Side-chain changes in a minibinder against the flavin prenyltransferase UbiX

The starting design was a 63-residue minibinder that laid two helices and their connecting loop against the flavin prenyltransferase UbiX from Desulfurobacteriaceae.

Target sequence: MKRVIVGITGASGSIYGKRIVEVLVANSYLVDIIFSEIGKKVFEYEIGMTVEEFVDSFPREQVTLFSHNDLFALPSSGSYQAIGMIIAPCSAGTLGHIASGTTRNLIHRAADVTLKEKRSLILVLRETPLNRIHIENMLKVNDAGATILPASPGFYGKPQKVDDLVNFVVERALRALTGKEFNLIKNWGE

Starting binder sequence: SEYAEELKEFVDEEDREYRETMDRIAREHGLDLERVRRLYQSFFGEIKEDVAEYLEELEEEEQ

Backbone model:
Amino acid sequence: MKRVIVGITGASGSIYGKRIVEVLVANSYLVDIIFSEIGKKVFEYEIGMTVEEFVDSFPREQVTLFSHNDLFALPSSGSYQAIGMIIAPCSAGTLGHIASGTTRNLIHRAADVTLKEKRSLILVLRETPLNRIHIENMLKVNDAGATILPASPGFYGKPQKVDDLVNFVVERALRALTGKEFNLIKNWGE
Amino acid sequence: SEYAEELKEFVDEEDREYRETMDRIAREHGLDLERVRRLYQSFFGEIKEDVAEYLEELEEEEQ
């Protein structure tokens, strides 16, 4: 099985990270999950389940949870095989660390390794309104080989629209990472 | 369908908001406008295309 590293940070939009993990596991990928400290709190608030409950809902052989504090964990090594990394949601702070090359946690370190090894790095950025620093950081990481995909703000009052747009964004992110079609919208009843 | 048109309108409005904001900031601060435009155009082009395919499929099913 191919391995994907998934970082979940403290921007609103934990559903993007949740859905990406679900689709990858359903498609026979190995998934390494790293929550940032704030990402864990936001995920538990928005999703209504603990990160442990979420991880334990998958086959144990497919999903591994790494601590963001463990800078010597396997994702920190270029010899650890992964096809790439997705950070969803990616906070502006996480974008800034990646753009500057600073590593405060395992998500930043794994992203640095992903870029160094010329593997796909996909950032699903949740930030609005944007400012100059955000745009400059986006240009910088894009020049370094990362793909940035904006995540829309919330869709209150329209649950079906939220699910469909989440699936459009997730499909694009996974296509950018894998080059494969997942048909998350067209195959809704399959 | 009404849902499909609302989804398309929402995606188009998100694209427009990002485009106008990034363009304005790039012009105001002398950022490389062509690089900034490529950045946001690549993000929304494929999503809009996927939405258009979905809407076409829904329309065919209604016939």

All structures and effects on binding described here were computed predictions, and none was measured. Residues numbered up to 63 belong to the binder, and those above 100 to the target.

The first helix ran from Y3, hydrogen-bonded to target D164, past F10 on F155, to Y18, M22 and I25 around L130 and I135. In the loop, H29 met target R132. The second helix returned with L39 on M138 and L139, F43 and F44 on P150, and V51 and Y54 on F168, flanked by salt bridges. Each variant was made from, and compared with, the best design at the time, called the parent sequence.

The first variant was E14D+R35E+D50A. E14 had rested on target S152, R35 had paired with D143 and hydrogen-bonded to the L139 backbone, and D50 had touched F168 while pairing with R175. Against the target, these changes made for a worse predicted binder. No reliable placement emerged. The removal of two salt bridges, with an acid now at the position facing D143, was a plausible cause, although the changes could not be separated.

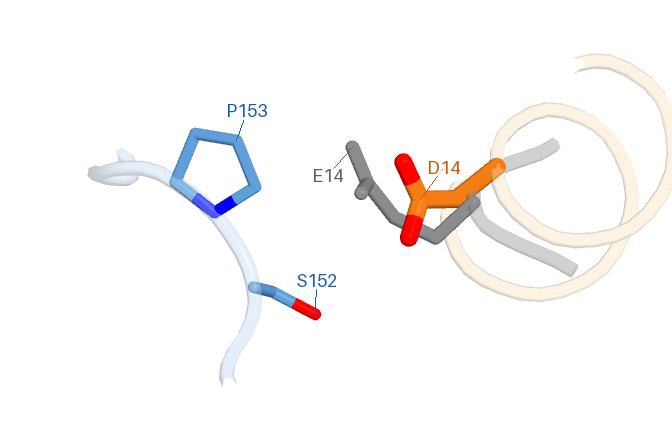
E14D near target S152 and P153, with the variant laid onto the earlier pose, the old side chain in gray, the new one in orange and target residues in blue. In every panel, a dashed line is a polar contact in that particular model; only those that persist from model to model count as bonds in the text.

H29D replaced the loop histidine that lay against target R132 and hydrogen-bonded to it. In essence, the change pushed predicted binding sharply upward, and this variant became the parent sequence. D29 stayed against R132 with a backbone hydrogen bond, and binder L31 also reached that arginine, while contacts of Y3 with Q160, V36 with L139 and F43 with L149 lapsed. A small acidic residue probably suited both the turn and the nearby positive charge.

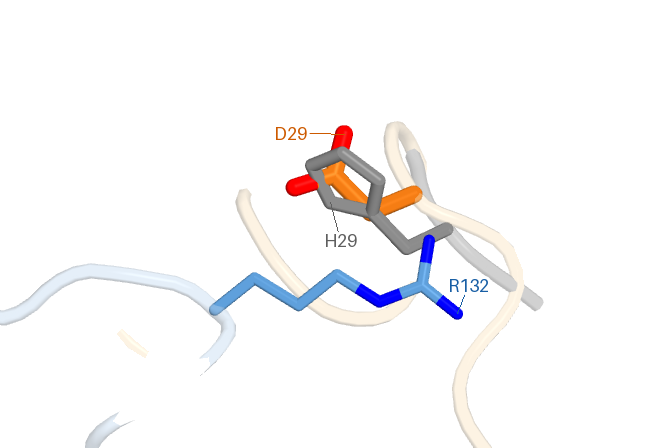
H29D beside target R132.

F43W enlarged a second-helix ring that sat on target I148 and P150. If this change were made, binding would be expected to suffer severely. The tryptophan kept both contacts, reached M138 and hydrogen-bonded to the I148 backbone, so the contacts alone did not explain the loss.

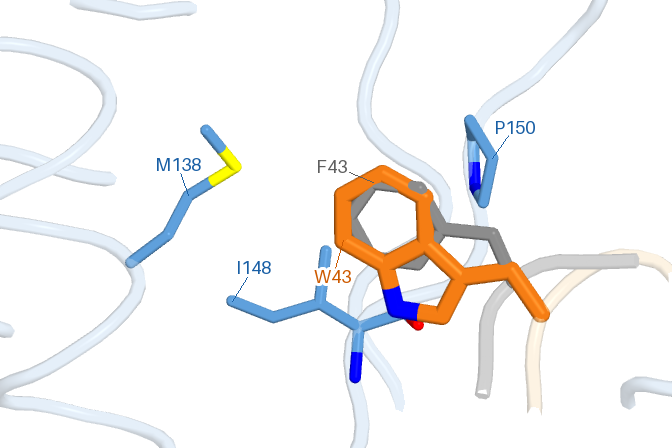
F43W with target M138, I148 and P150.

D50P altered the second-helix aspartate that touched target F168 and formed a salt bridge with R175. The computed verdict was a greatly impaired binder, which could not be placed with confidence. Proline cannot pair with arginine and lacks the amide hydrogen that a helix uses, so it may have cost both the salt bridge and the local helical shape.

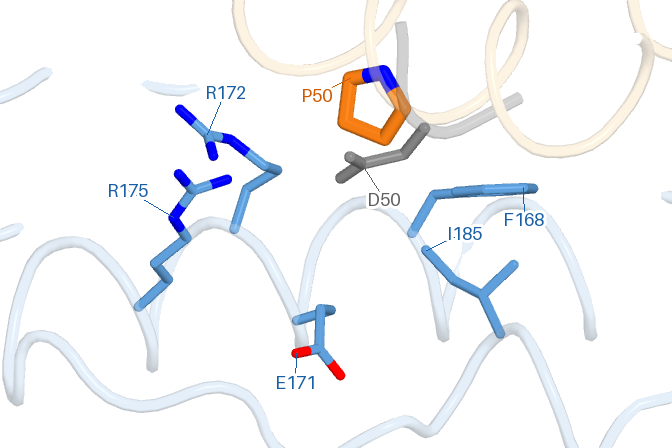
D50P among target F168, R172, R175 and I185.

Y3F removed the hydroxyl from a first-helix tyrosine that leaned on target K161 and hydrogen-bonded to D164. In silico, the change lowered affinity greatly and left no dependable binding pose. Because the two side chains differ only by that hydroxyl, the bond to D164 probably helped to anchor this end of the binder.

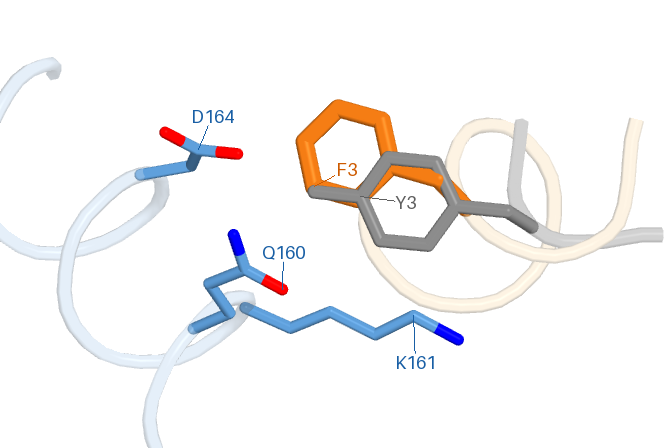
Y3F near target Q160, K161 and D164.

E6D+Y18H+F44K+Y54L spanned both helices. E6 had paired with target K161, Y18 had covered L130 and P150, F44 had also met P150, and Y54 had lain on F168 and I185. The combination made for a much worse predicted binder, whose position on the target was uncertain. Trading three large rings for smaller or charged groups likely stripped nonpolar cover from the interface, though no single change could be blamed.

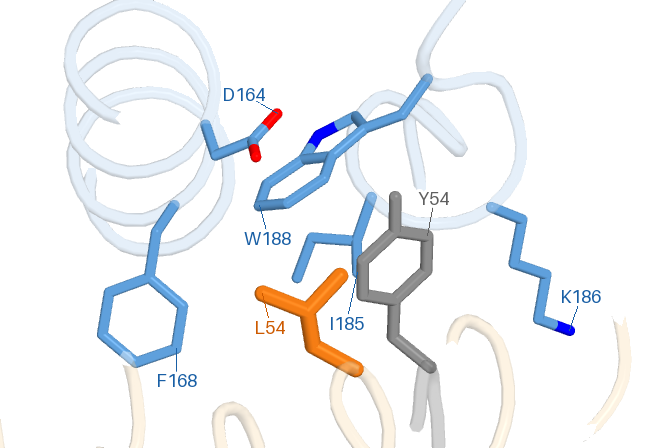
Y54L near target F168, I185 and W188.

E14I+M22F+D29F put hydrophobic side chains at three positions in the first helix and loop. E14 had touched target S152, M22 had rested on L130 and I135, and D29 had held R132. Together, the changes moved predicted binding upward, and all three entered the parent sequence. I14 met F155, F22 added M138 to the methionine's partners, and F29 lay on R132 without the hydrogen bond. Binder F10 shifted from L165 toward K161 and V162. Fuller nonpolar coverage by the first helix may have outweighed any cost in the loop.

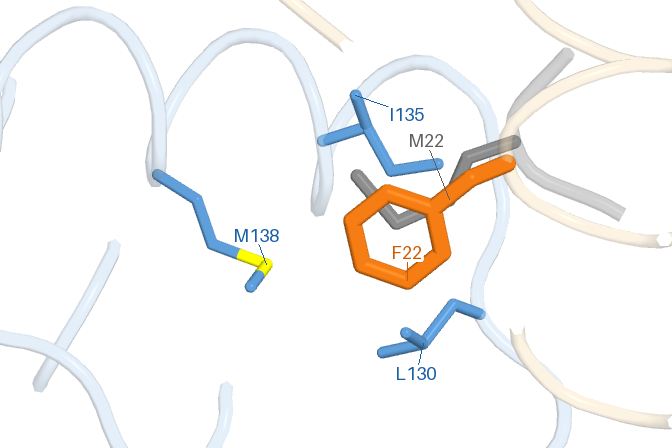
M22F against target L130, I135 and M138.

In F10I+V36Y+Y54V, the outgoing F10 had contacted target F155, K161 and V162, V36 had only grazed I135 and L139, and Y54 had covered F168 and I185. Were these changes made, binding would be predicted to fall steeply. I10 kept F155 and K161 but exchanged V162 for K158, and V54 exchanged I185 for W188. Y36 settled on I135 and L139 and hydrogen-bonded to E136, while binder I25 and L31 lost I135 and E136, respectively. The new tyrosine may have displaced its neighbors, and the two smaller side chains may have filled their sites less well.

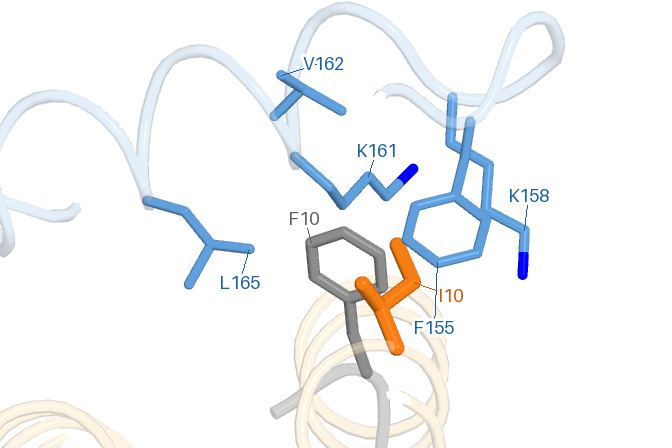
F10I among target F155, K158, K161 and V162.

I47L moved the branch point of a second-helix side chain lying on target P150, V169 and R172. The predicted verdict was a roughly equivalent binder, and the parent sequence was retained. L47 kept P150 and V169 and took up F168 in place of R172, while binder D50 lost F168. The site appeared to accept either aliphatic shape.

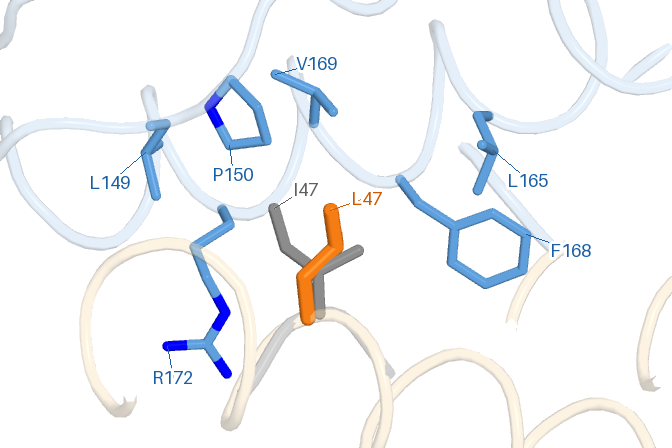
I47L with target P150, F168, V169 and R172.

Y3F+R35Y+L39M+F44L involved both polar and nonpolar contacts. Y3 had bonded to target D164, R35 had touched L139 and paired with D143, L39 had sat among M138, L139 and N142, and F44 had met P150 and L165. Computed affinity dropped far below that of the parent sequence, and no trustworthy pose was found. Y3F had been damaging alone and might have sufficed here, leaving the effects of the other three unresolved.

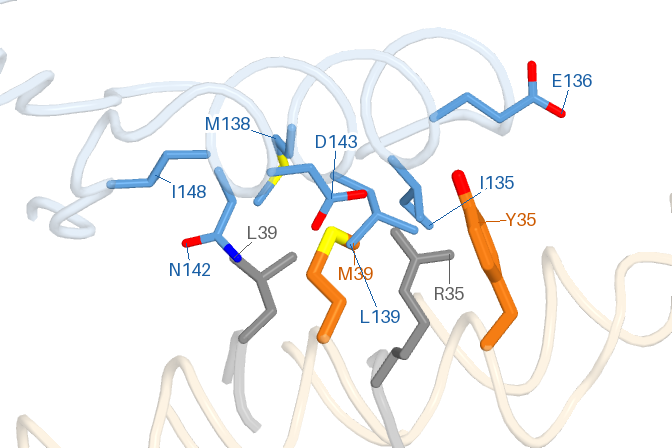
L39M and R35Y near target M138, L139, N142 and D143.

F10L replaced the first-helix ring that contacted target F155, K161 and V162. Against the target, it made for an essentially unchanged binder in the prediction and was not carried forward. Leucine retained F155 and K161 and gave up V162, suggesting that an aromatic ring was not essential here.

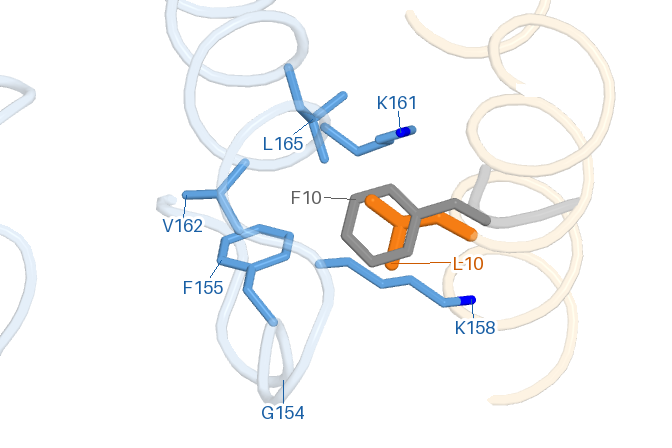
F10L beside target F155, K161 and V162.

L7F+F29D+I47L+E61A combined two new changes with the return of the loop aspartate and the leucine tried earlier. L7 had just brushed target K161, F29 had lain on R132, I47 had met P150, V169 and R172, and E61 had made no lasting contact. Overall, the set pushed modelled binding upward and became the parent sequence. F7 nestled among K161, D164, L165, F168 and W188, and binder A4 also reached W188. D29 regained its backbone hydrogen bond to R132, L47 again exchanged R172 for F168, and A61 stayed clear of the target. Filling the space around position 7 was an attractive explanation, since I47L alone had been neutral, but the aspartate or alanine could also have contributed.

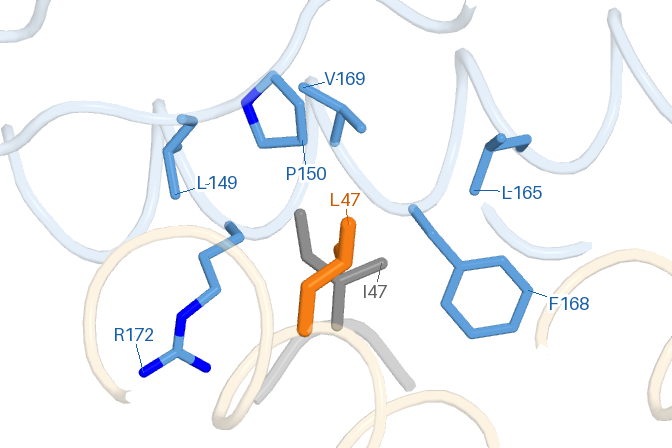
I47L amid target P150, L165, F168, V169 and R172.

F22Y+R35Y+L47W+D50E enlarged or reshaped four interface residues. F22 had covered target L130, I135 and M138, R35 had paired with D143, L47 had sat on P150, F168 and V169, and D50 had paired with R172 and R175. If these changes were made, binding would be expected to be badly compromised. The binder adopted a different pose, with Y22 on L165 and F168, Y35 skimming F155, W47 on L130, M138 and P150, and E50 against P129 and bonded to the L130 backbone. Added bulk and the loss of the D143 pairing may have made the earlier arrangement unfavorable.

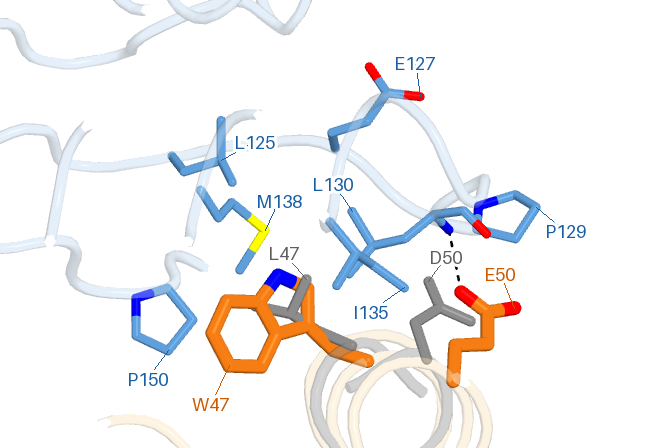
L47W and D50E near target P129, L130, M138 and P150, with the old binder laid onto the new pose.

E28S shortened a loop glutamate that lay along target R132 and formed a salt bridge with it. The computed verdict was an impaired binder. Serine made no persistent contact with the target, probably because it had neither the reach nor the charge to hold the arginine.

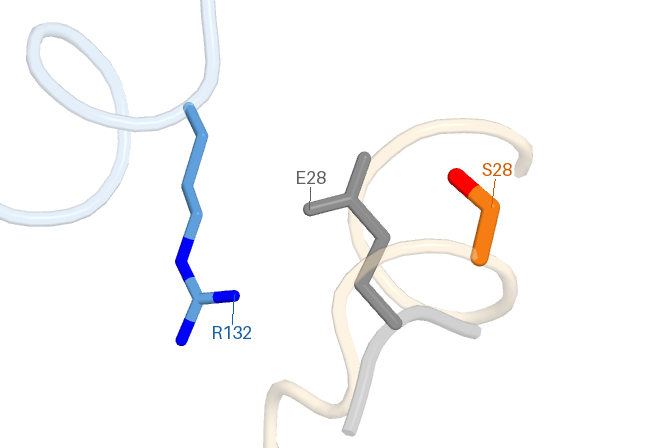
E28S beside target R132.

F43W was then tried in the newer parent sequence, where F43 touched target M138, I148, L149 and P150. In silico, the change lowered affinity. W43 kept those partners, added L130 and hydrogen-bonded to the L149 backbone, but binder Y18, T21 and E28 lost their packing against P150, L130 and R132, respectively. With both tryptophan variants faring worse despite added contacts, the larger ring may have disturbed the fit of the surrounding interface.

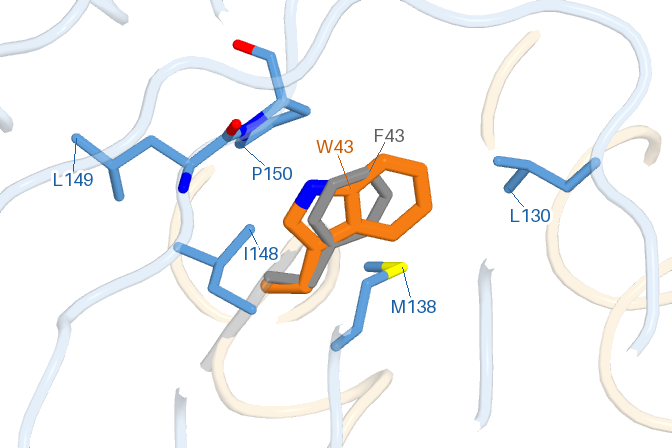
F43W with target L130, M138, I148, L149 and P150.

In E13D+E28R+V36M+F44T, the outgoing E13 and V36 had made only glancing contact with target K158 and L139, respectively, while E28 had paired with R132 and F44 had rested on P150. The changes made for a far worse predicted binder with no well-defined placement. Repulsion between R28 and target R132 would fit the E28S result, although the loss of the ring on P150 could also have mattered.

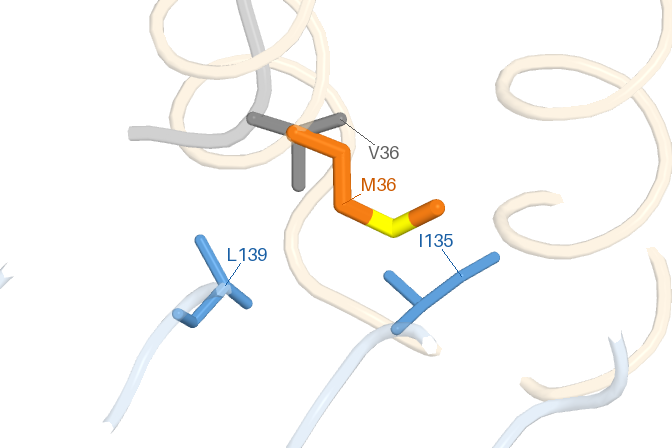
V36M near target I135 and L139.

E28N+D29A+L31Y+E46D changed three loop residues and one in the second helix. E28, D29 and L31 had all engaged target R132, L31 had also touched E136, and E46 had paired with R172. Taken together, the changes drove predicted binding steeply downward. N28 lost steady contact, A29 touched R132 without the hydrogen bond, Y31 left R132 and hydrogen-bonded to E136, and D46 scarcely reached R172. A weaker hold on both arginines probably outweighed the new bond.

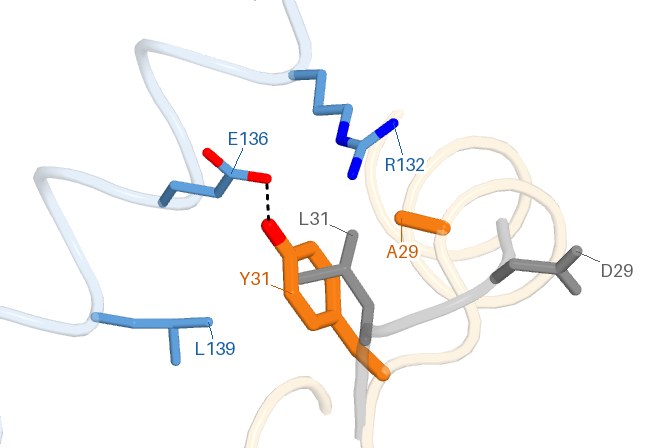
L31Y and D29A with target R132, E136 and L139.

The best design overall carried L7F+E14I+M22F+H29D+I47L+E61A relative to the start. It was predicted to bind far better than the starting design, and its interface was modelled with confidence.

Final binder sequence: SEYAEEFKEFVDEIDREYRETFDRIAREDGLDLERVRRLYQSFFGELKEDVAEYLEELEEAEQ

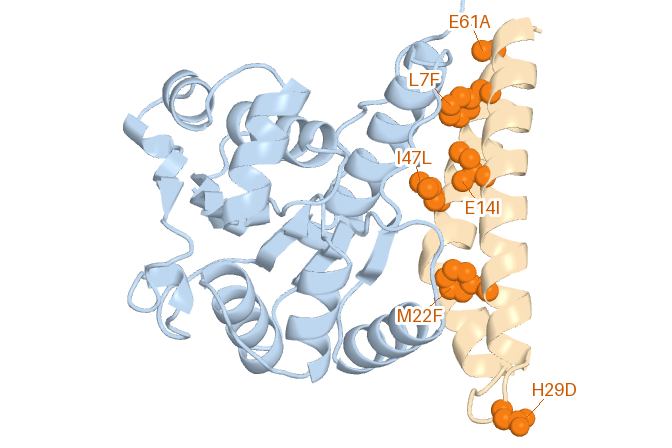
The whole final complex, with the target in pale blue, the binder in pale orange and side chains that differ from the start as orange spheres.

The predictions favored a hydrophobic binder face held at its edges by polar partners. On the first helix, F7 occupied the site formed by target L165, F168 and W188, F10 and I14 covered F155, and Y18, F22 and I25 covered the region around L130 and I135. On the second, L39, F43, F44 and L47 followed the surface from M138 across P150 to V169, and V51, Y54, L55 and L58 lay over F168 and W188. Position 10 accepted phenylalanine or leucine, and position 47 isoleucine or leucine. Support for F7, I14 and F22 came only from combined changes.

The clearest polar preferences were tyrosine at position 3 for target D164, and glutamate at 28 and aspartate at 29 for R132. Arginine at 35 opposite D143, and acids at 46 and 50 opposite R172 and R175, were also retained, on less direct evidence. The predictions argued against tryptophan at 43, proline at 50 and removal of the Y3 hydroxyl or the E28 charge, and more tentatively against replacing several interface rings at once with smaller or charged side chains.